Recognition of a SpoIIAA-like protein by a nanobody

A methionine, with its flexible, sulfur-bearing side chain, lies on a strand of the SpoIIAA-like protein from Catalimonadaceae, near a helix bearing leucine, valine and phenylalanine. This surface was the site for a designed nanobody. All structures and binding effects described here were computed, and none was measured.

The target sequence: MIAVNKAIYADPFAEITYDDANKVLVAKWMGFLKIDSTQKGCISMVDFVKRNKVTKHLSDQSTLKVLSKDVQTYLVTEAFPALDRAGLRKLAVLVSEDIFAKASVENVNTNATKMGNISIRTFGTRKECIAWLNE

The starting nanobody: QVQLQESGGGLVQPGGSLRLSCAASGSISSKNIIGWYRQVPGKERELVATITGRDETKFADSARGRFTISRGNAKNTVYLQMNNLKPEDTAVYYCWSRLPFLPSAGTWGQGTQVTVSS

Structure prediction before any mutation:
């Protein structure tokens, strides 16, 4: 595994990188995320997780505007199960501070939840995501 | 995108029961977290109950022991059974849904009024 300055995958809507210092696969999802960008990004992530035995992932959704039905369906039925089978175990979701503040008041949305073998938790800052992923 | 529609609200006497329904206009994944929230005018929405994709339930202290939450058999409906209702349960009740890994894609319903009074 070679850490470089370039993305594993990148287009205007998705950027997949590896934070080697923290051993975290990072995906940034942006704007009006398209199905083809989602599919290409997720295929790249699944391959990377398998090849490098990655267990920790940060999904940065802080600048995401819209998720269409077909993107949501793909993520639920294809991408998430594939990441689970590939060995992913912890998923931190980064949201904007506005969304996180609302989720913190609700309390339930910020607690860890398990889907398959993956523990999932939402945060408002990257630092908190990394801290939780490395516990 | 999924649209949510609440129903089952109404006027009920203290000690009575109501069953709220939340119907989705599309498939709700069995993995969605579904929540019921309520709001009294001039106050912030407050959690009432949630159910996870694994059917794990959580309740606000004010609802614990009196309310139950469940998913419908074939998918697109979530129920909030409210028993032993009190005047302080009077509020607009909102259904809310999201996948755990897509918190920004959550959806709110339009709300249904529950009024508990003699």
């Amino acid at each position: 595994m070679i850490a470089v300055n370039k993305a594993i995958y990148a287009d205007p809507f998705a950027e997949i990188t590896y934070d080697d210092a923290n051993k975290v696969l990072v995906a940034k999802w942006m704007g009006f995320l398209k199905i083809d960008s989602t599919q290409k990004g997720c295929i790249s992530m699944v391959d990377f997780v398998k090849r490098n035995k990655v267990t920790k992932h940060l999904s940065d959704q802080s600048t995401l505007k819209v998720l269409s039905k077909d993107v949501q369906t793909y993520l639920v039925t294809e991408a998430f199960p594939a990441l689970d089978r590939a060995g992913l175990r912890k998923l931190a979701v980064l949201v904007s501070e506005d969304i996180f503040a609302k989720a913190s008041v609700e309390n339930v949305n910020t607690n860890a939840t398990k889907m398959g073998n993956i523990s999932i938790r939402t945060f408002g800052t990257r630092k908190e995501c990394i801290a939780w992923l490395n516990e | 995108q999924v649209q949510l529609q609440e129903s089952g609200g109404g006027l009920v006497q203290p000690g009575g029961s109501l069953r709220l329904s939340c119907a989705a206009s599309g498939s709700i994944s069995s993995k969605n977290i579904i929540g019921w929230y309520r709001q009294v005018p001039g106050k912030e929405r407050e959690l009432v109950a949630t159910i996870t994709g694994r059917d794990e339930t959580k309740f606000a202290d004010s609802a614990r022991g009196r309310f139950t939450i469940s998913r419908g058999n074939a998918k697109n409906t979530v129920y909030l059974q409210m028993n032993n209702l009190k005047p302080e349960d009077t509020a607009v009740y909102y259904c809310w849904s999201r996948l755990p890994f897509l918190p920004s894609a959550g959806t709110w319903g339009q709300g249904t009024q529950v009024t508990v009074s003699s």

Residues are numbered sequentially along each chain, not by an antibody scheme. Initially the nanobody's CDR3 loop made most of the contacts, while Lys31 in CDR1 rested on the target's Met115. Each round mutated the best nanobody so far, called the baseline.

The first round combined Ile33Val and Phe101Tyr and brought a large loss of predicted affinity. Ile33 in CDR1 had only grazed the target, but Phe101 in CDR3 had nestled among the target's Leu75, Val76, Phe80, Met115 and Ile120. The variant had no reliable pose. A hydroxyl is costly to bury in such nonpolar surroundings, which may explain the loss.

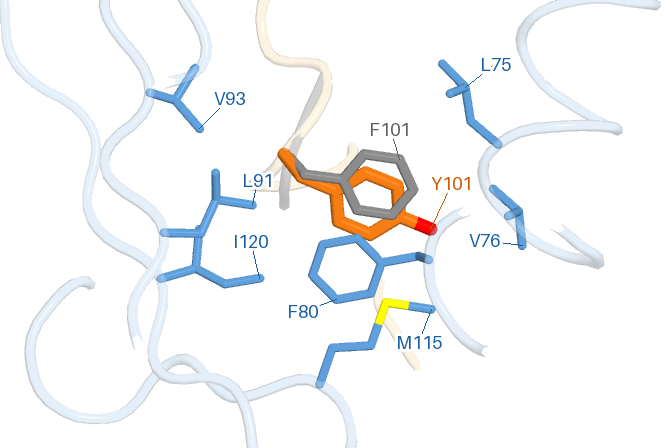
Phe101Tyr among target Leu75, Phe80 and Ile120, with the old side chain gray, the new one orange and target residues blue. Each close-up shows one of several predicted models, with close polar atoms joined by dashes; the description keeps to bonds found in a majority of the models.

Arg54Gln with Arg98His was expected to weaken binding. Arg54 in CDR2 had brushed the target's Lys114 and Gly116, and Arg98 in CDR3 had hydrogen-bonded to its Asn109. Both replacements shortened the reach and largely removed the charge, but without a dependable pose the cause remained open.

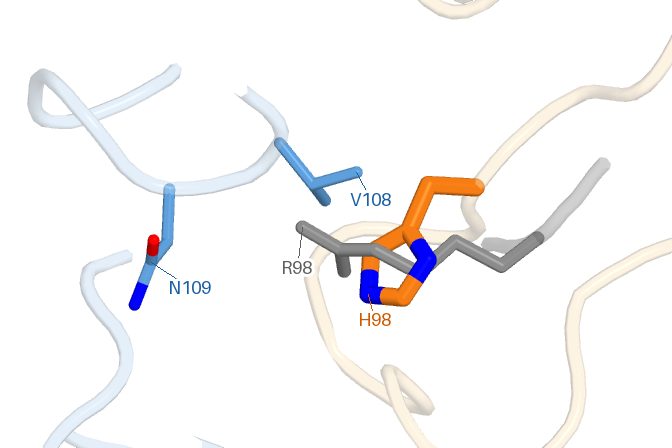
Arg98His beside target Val108 and Asn109.

With Arg98Ser, Pro100Val, Phe101Tyr and Ser104Thr, all in CDR3, modelled binding suffered severely. Pro100 had lain against the target's Thr113, Met115 and Ile120. Valine lacks the ring that restrains proline's backbone, and the hydroxyl at 101 was present again. Either could have contributed to the failure to settle into a pose.

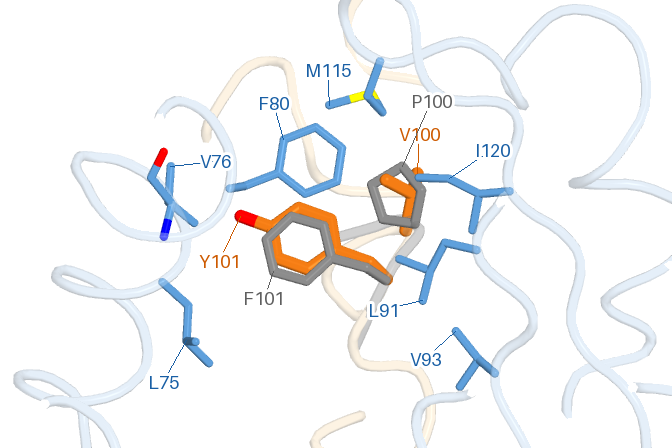
Phe101Tyr and Pro100Val near target Phe80, Met115 and Ile120.

After Thr50Phe, Phe101Leu, Pro103Ala and Ala105Met, computed affinity stood far below the baseline's. Thr50 in CDR2 had touched the target's Val108, Pro103 its Val93 and Val95, and Ala105 its Leu67. No clear pose emerged. All the replacements were nonpolar, suggesting that hydrophobicity without the matching shape was insufficient.

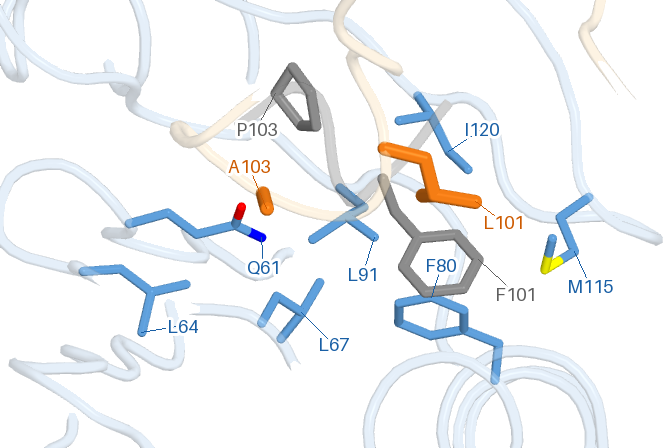
Phe101Leu and Pro103Ala near target Leu67, Phe80 and Ile120.

The variant carrying Lys58Leu and Pro100Leu showed a steep predicted loss. Lys58 in CDR2 had scarcely reached the target's Asn111, making the closely packed proline the likelier cause. Leucine may have crowded the target's strands or loosened the loop, though no trustworthy pose was available to show it.

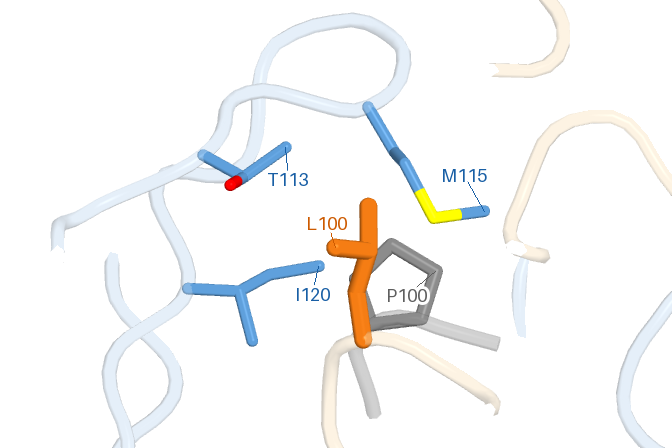
Pro100Leu by target Thr113, Met115 and Ile120, with the variant laid onto the earlier pose.

Phe101Trp together with Ala105Tyr was expected to reduce binding. The pair put larger aromatic groups where the nanobody had met the target's Phe80 and Leu67, respectively. The pose became uncertain, and neither mutation could be blamed individually.

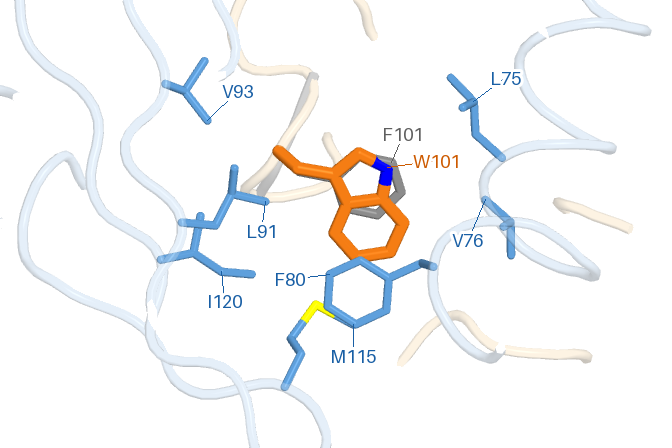
Phe101Trp among target Val76, Phe80 and Leu91.

With Lys31Tyr and Ser104Gly, modelled binding improved. Tyr31 lay on the target's Met115 as lysine had, and Gly104, like serine, just brushed its Ile99. These unchanged contacts did not explain the gain, although an aromatic face generally suits methionine and glycine eases tight turns. Both mutations entered the baseline.

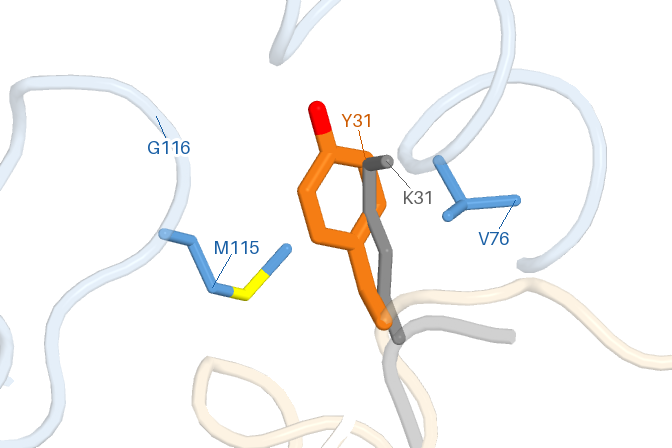
Lys31Tyr near target Val76, Met115 and Gly116.

Predicted affinity after Arg54Asn, Leu99Pro, Phe101Trp and Ala105Tyr was about level with the baseline's. In a shifted pose, Trp101 reached the target's Leu91 but left Leu75 and Met115, while Pro99 retained leucine's contact with target Val76. Asn54 hydrogen-bonded to the target backbone at Lys114 and Gly116, and Tyr105 covered target Leu67 and Gln72. Framework contacts with target Glu106 disappeared. Gains and losses apparently balanced, and the mutations were not kept.

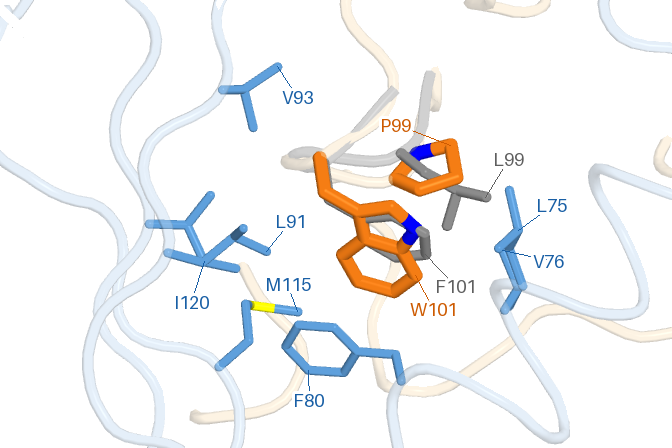
Phe101Trp and Leu99Pro near target Val76, Phe80 and Leu91.

Tyr31Val, Leu99Ala, Phe101Met and Leu102Met produced a large computed loss. Leu102 in CDR3 had fitted against the target's Leu67, Gln72 and Leu75. Exchanging two aromatic rings and two leucines for smaller or more flexible groups probably eroded the fit, and no convincing pose remained.

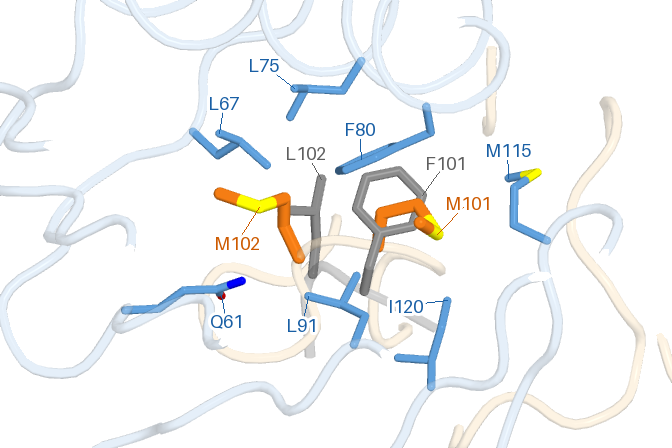
Phe101Met and Leu102Met near target Leu67, Leu75 and Phe80.

Phe101Tyr paired with Leu102Glu was expected to weaken binding greatly. A hydroxyl and a carboxylate replaced purely hydrocarbon side chains on either side of the target's Leu75. The variant could not be placed reliably, plausibly because both groups would have to shed water with little compensation.

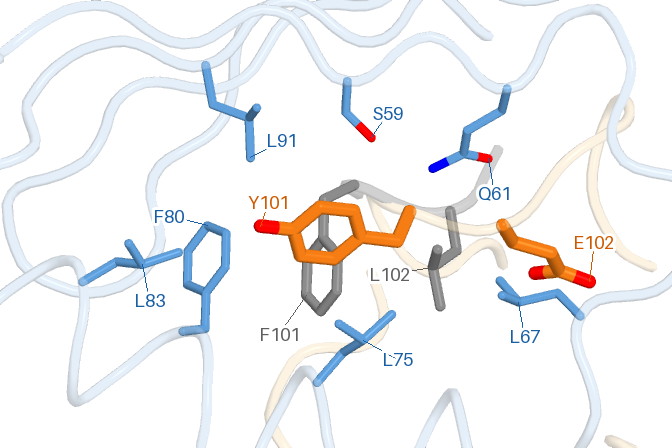
Phe101Tyr and Leu102Glu near target Gln61, Leu67 and Leu75.

With Ser29Thr and Phe101Leu, predicted binding fell sharply. Ser29 in CDR1 had made only a glancing contact with the target's Val76, so suspicion fell on position 101. The pose was again unresolved, but leucine would be expected to fill less of the pocket than a broad, flat ring.

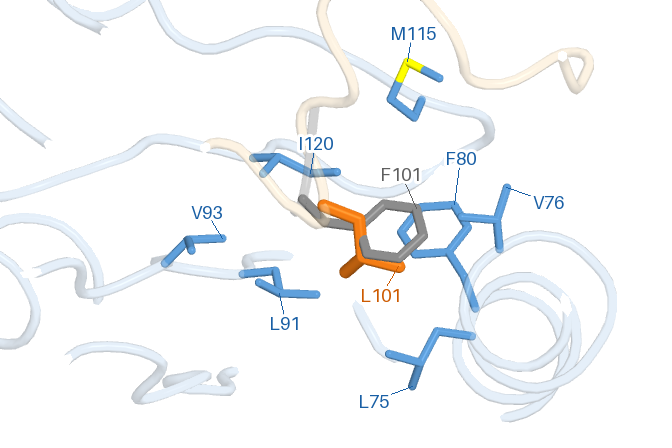
Phe101Leu among target Leu75, Phe80 and Ile120.

After Tyr31Thr and Leu102Arg, modelled affinity lay below the baseline's. Thr31 still touched the target's Met115. Arg102 hydrogen-bonded to target Gln61 and lay along Leu64 and Leu67, giving up leucine's contacts with Gln72 and Leu75. Framework contacts with target Glu106 also vanished. The new hydrogen bond seemingly did not repay the lost packing.

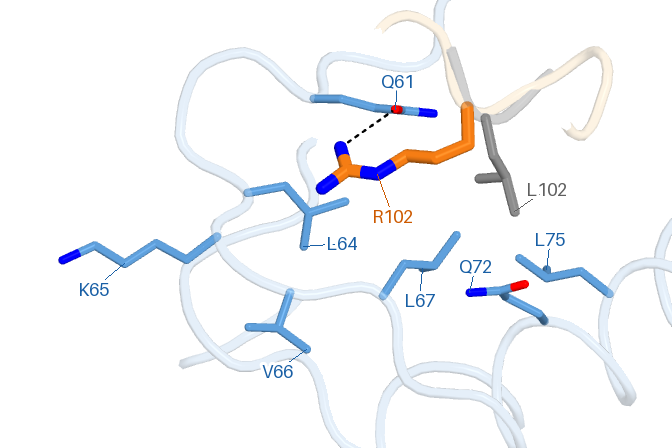
Leu102Arg near target Gln61, Leu64 and Leu67.

The combination of Pro100Arg and Leu102Asp gave a heavy loss of predicted affinity. It introduced charges where the nanobody had met the target's Met115, Ile120, Leu67 and Leu75, none of which can neutralize one. That mismatch could account for the absence of a credible pose.

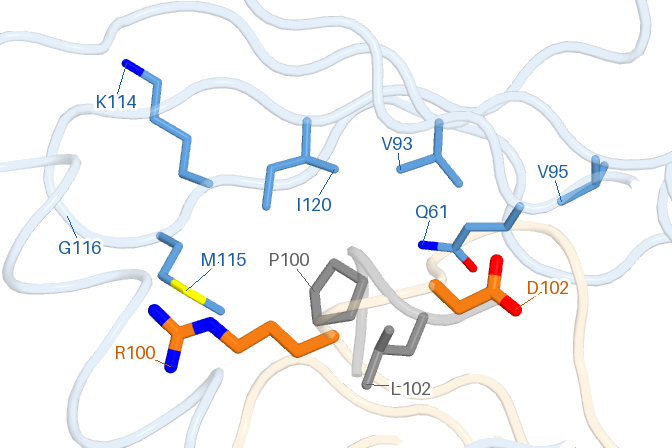
Pro100Arg and Leu102Asp near target Gln61, Met115 and Ile120.

Asn32Tyr, Glu56Asp, Arg98Gly and Ala105Tyr were together expected to strengthen binding. Tyr32 gave CDR1 a new contact with the target's Val76, and Tyr105 lay against Leu67, which alanine by then only skimmed. As the pose shifted, Tyr31 gained target Phe80 and Pro81. Position 56 in CDR2 made no steady contact before or after. Gly98 gave up arginine's salt bridge to target Glu106, and the framework also let go of that residue, so the added aromatic packing appeared to outweigh those contacts. All four mutations were carried forward.

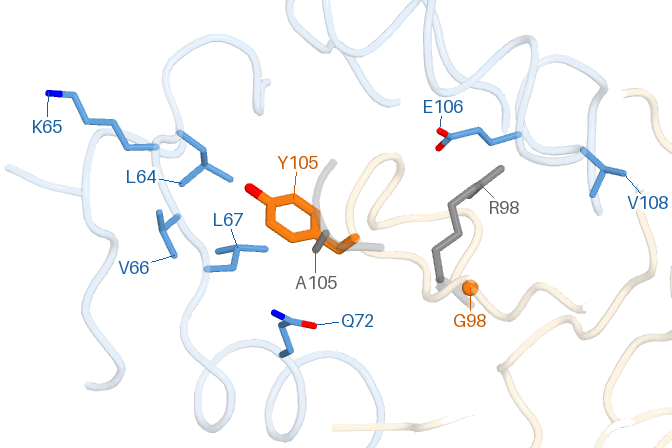
Ala105Tyr and Arg98Gly with target Leu67, Gln72 and Glu106.

With Tyr31Lys, Tyr32Asn, Gly104Ser and Tyr105Ala, which restored starting residues, computed binding deteriorated greatly. The pose moved, and position 31 lost the target's Val76, Phe80, Pro81 and Met115. Position 32 traded target Val76 for a hydrogen bond to Lys69, and position 105 lost Leu67, although Ser104 gained Ile99. This supported the value of the tyrosines as a group.

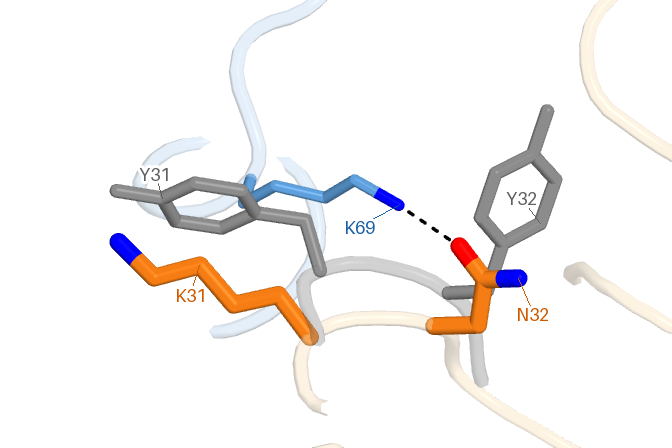
Tyr31Lys and Tyr32Asn near target Lys69, with the old binder laid onto the new pose.

Expected affinity after Gly104Trp and Tyr105Ile fell short of the baseline's. Where glycine had made no steady contact, Trp104 hydrogen-bonded to the target's Gln61 and met Leu64, Val66, Leu67 and Ile99. Ile105 kept target Leu67 and added Gln72. However, Tyr31 lost target Val76 and Leu102 lost Gln72, hinting that the extra bulk disturbed the established fit.

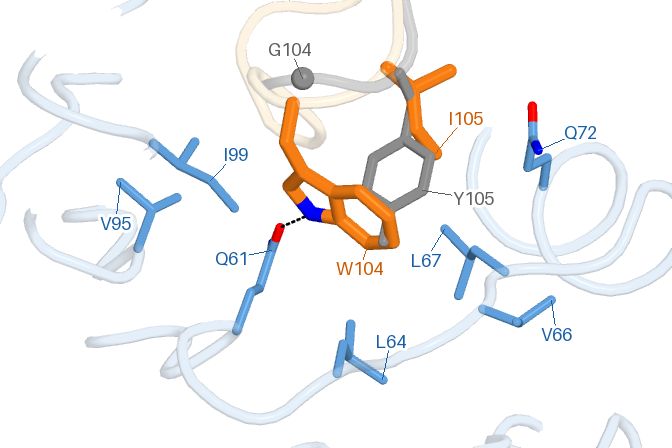
Gly104Trp and Tyr105Ile near target Gln61, Leu67 and Ile99.

Ser30Arg with Arg54Phe yielded a gain in predicted affinity. Arg30, previously a serine without steady contacts, only brushed the target's Met115. Phe54 settled onto Met115 and Gly116, where arginine had merely grazed the glycine, and Thr52 joined it on the methionine. Tyr31 left target Val76 but hydrogen-bonded to Asp84, while Ser29 bonded to the Val76 backbone. A flat ring plausibly suited the methionine and the exposed backbone beside it. This pair was added to the baseline.

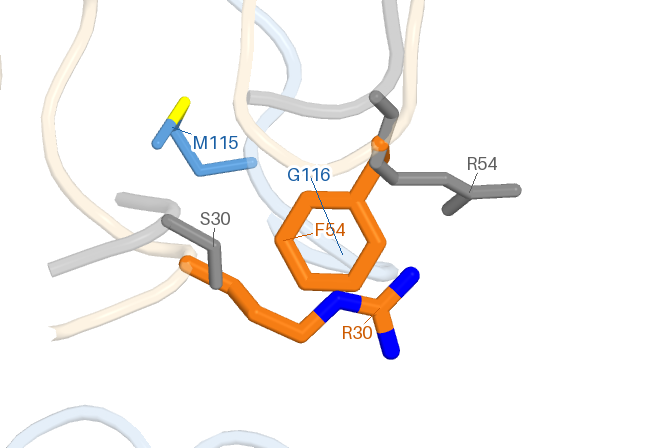
Arg54Phe and Ser30Arg beside target Met115 and Gly116.

Phe54Leu with Pro100Val was predicted to impair binding. Leu54 lost the target's Met115 and Gly116 and just reached Lys114, whereas Val100 kept all of proline's partners. Tyr32 left target Val76, and the new hydrogen bonds from Ser29 and Tyr31 disappeared. Losing the aromatic cover or the loop's stiffness could have been responsible.

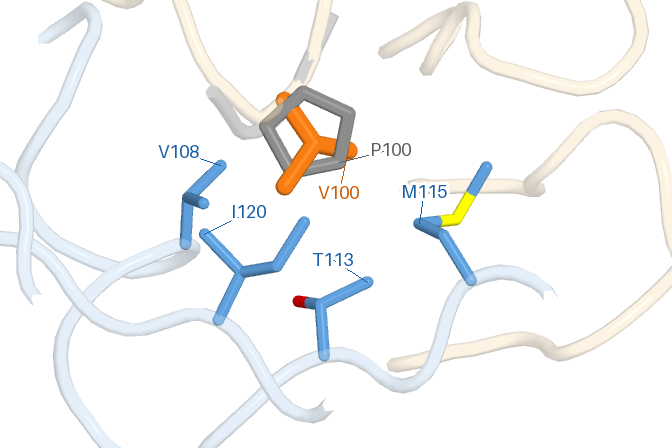
Pro100Val against target Thr113, Met115 and Ile120.

The best design overall carried Ser30Arg, Lys31Tyr, Asn32Tyr, Arg54Phe, Glu56Asp, Arg98Gly, Ser104Gly and Ala105Tyr. It was predicted to bind far better than the starting nanobody, with moderate confidence in the modelled interface.

Its sequence: QVQLQESGGGLVQPGGSLRLSCAASGSISRYYIIGWYRQVPGKERELVATITGFDDTKFADSARGRFTISRGNAKNTVYLQMNNLKPEDTAVYYCWSGLPFLPGYGTWGQGTQVTVSS

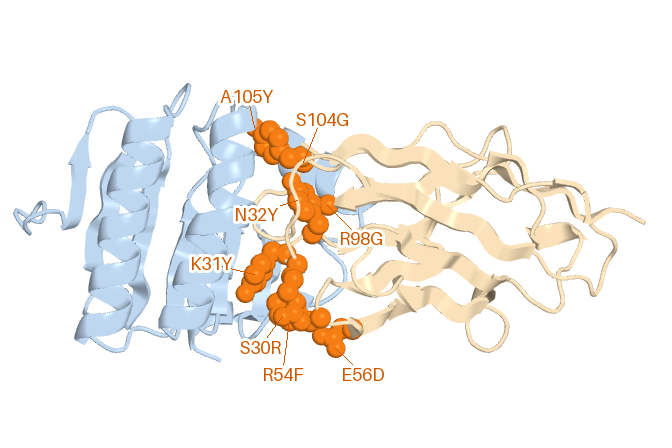
The whole final complex, with the target pale blue, the binder pale orange and side chains that differ from the start as orange spheres.

The predictions favored a nonpolar CDR3 core: Pro100 against the target's Thr113, Met115 and Ile120, Phe101 in the pocket lined by Leu75, Val76, Phe80 and Ile120, Leu102 against Leu67 and Leu75, and Pro103 over Val93 and Val95. Around it they favored aromatic side chains, with Tyr31 on the target's Phe80, Pro81 and Met115, Tyr32 on Val76, Phe54 on Met115 and Gly116, and Tyr105 on Leu67 and Gln72, where it also hydrogen-bonded to the backbone of Lys65 and Leu67. Glycine served at binder position 104, and the salt bridge from position 98 was dispensable.

Since mutations always came in groups, these preferences are inferences. The predictions argued against charge at binder positions 100 and 102, replacement of Pro100, great bulk at 104, and tyrosine, leucine or methionine at 101, where tryptophan was at best tolerated.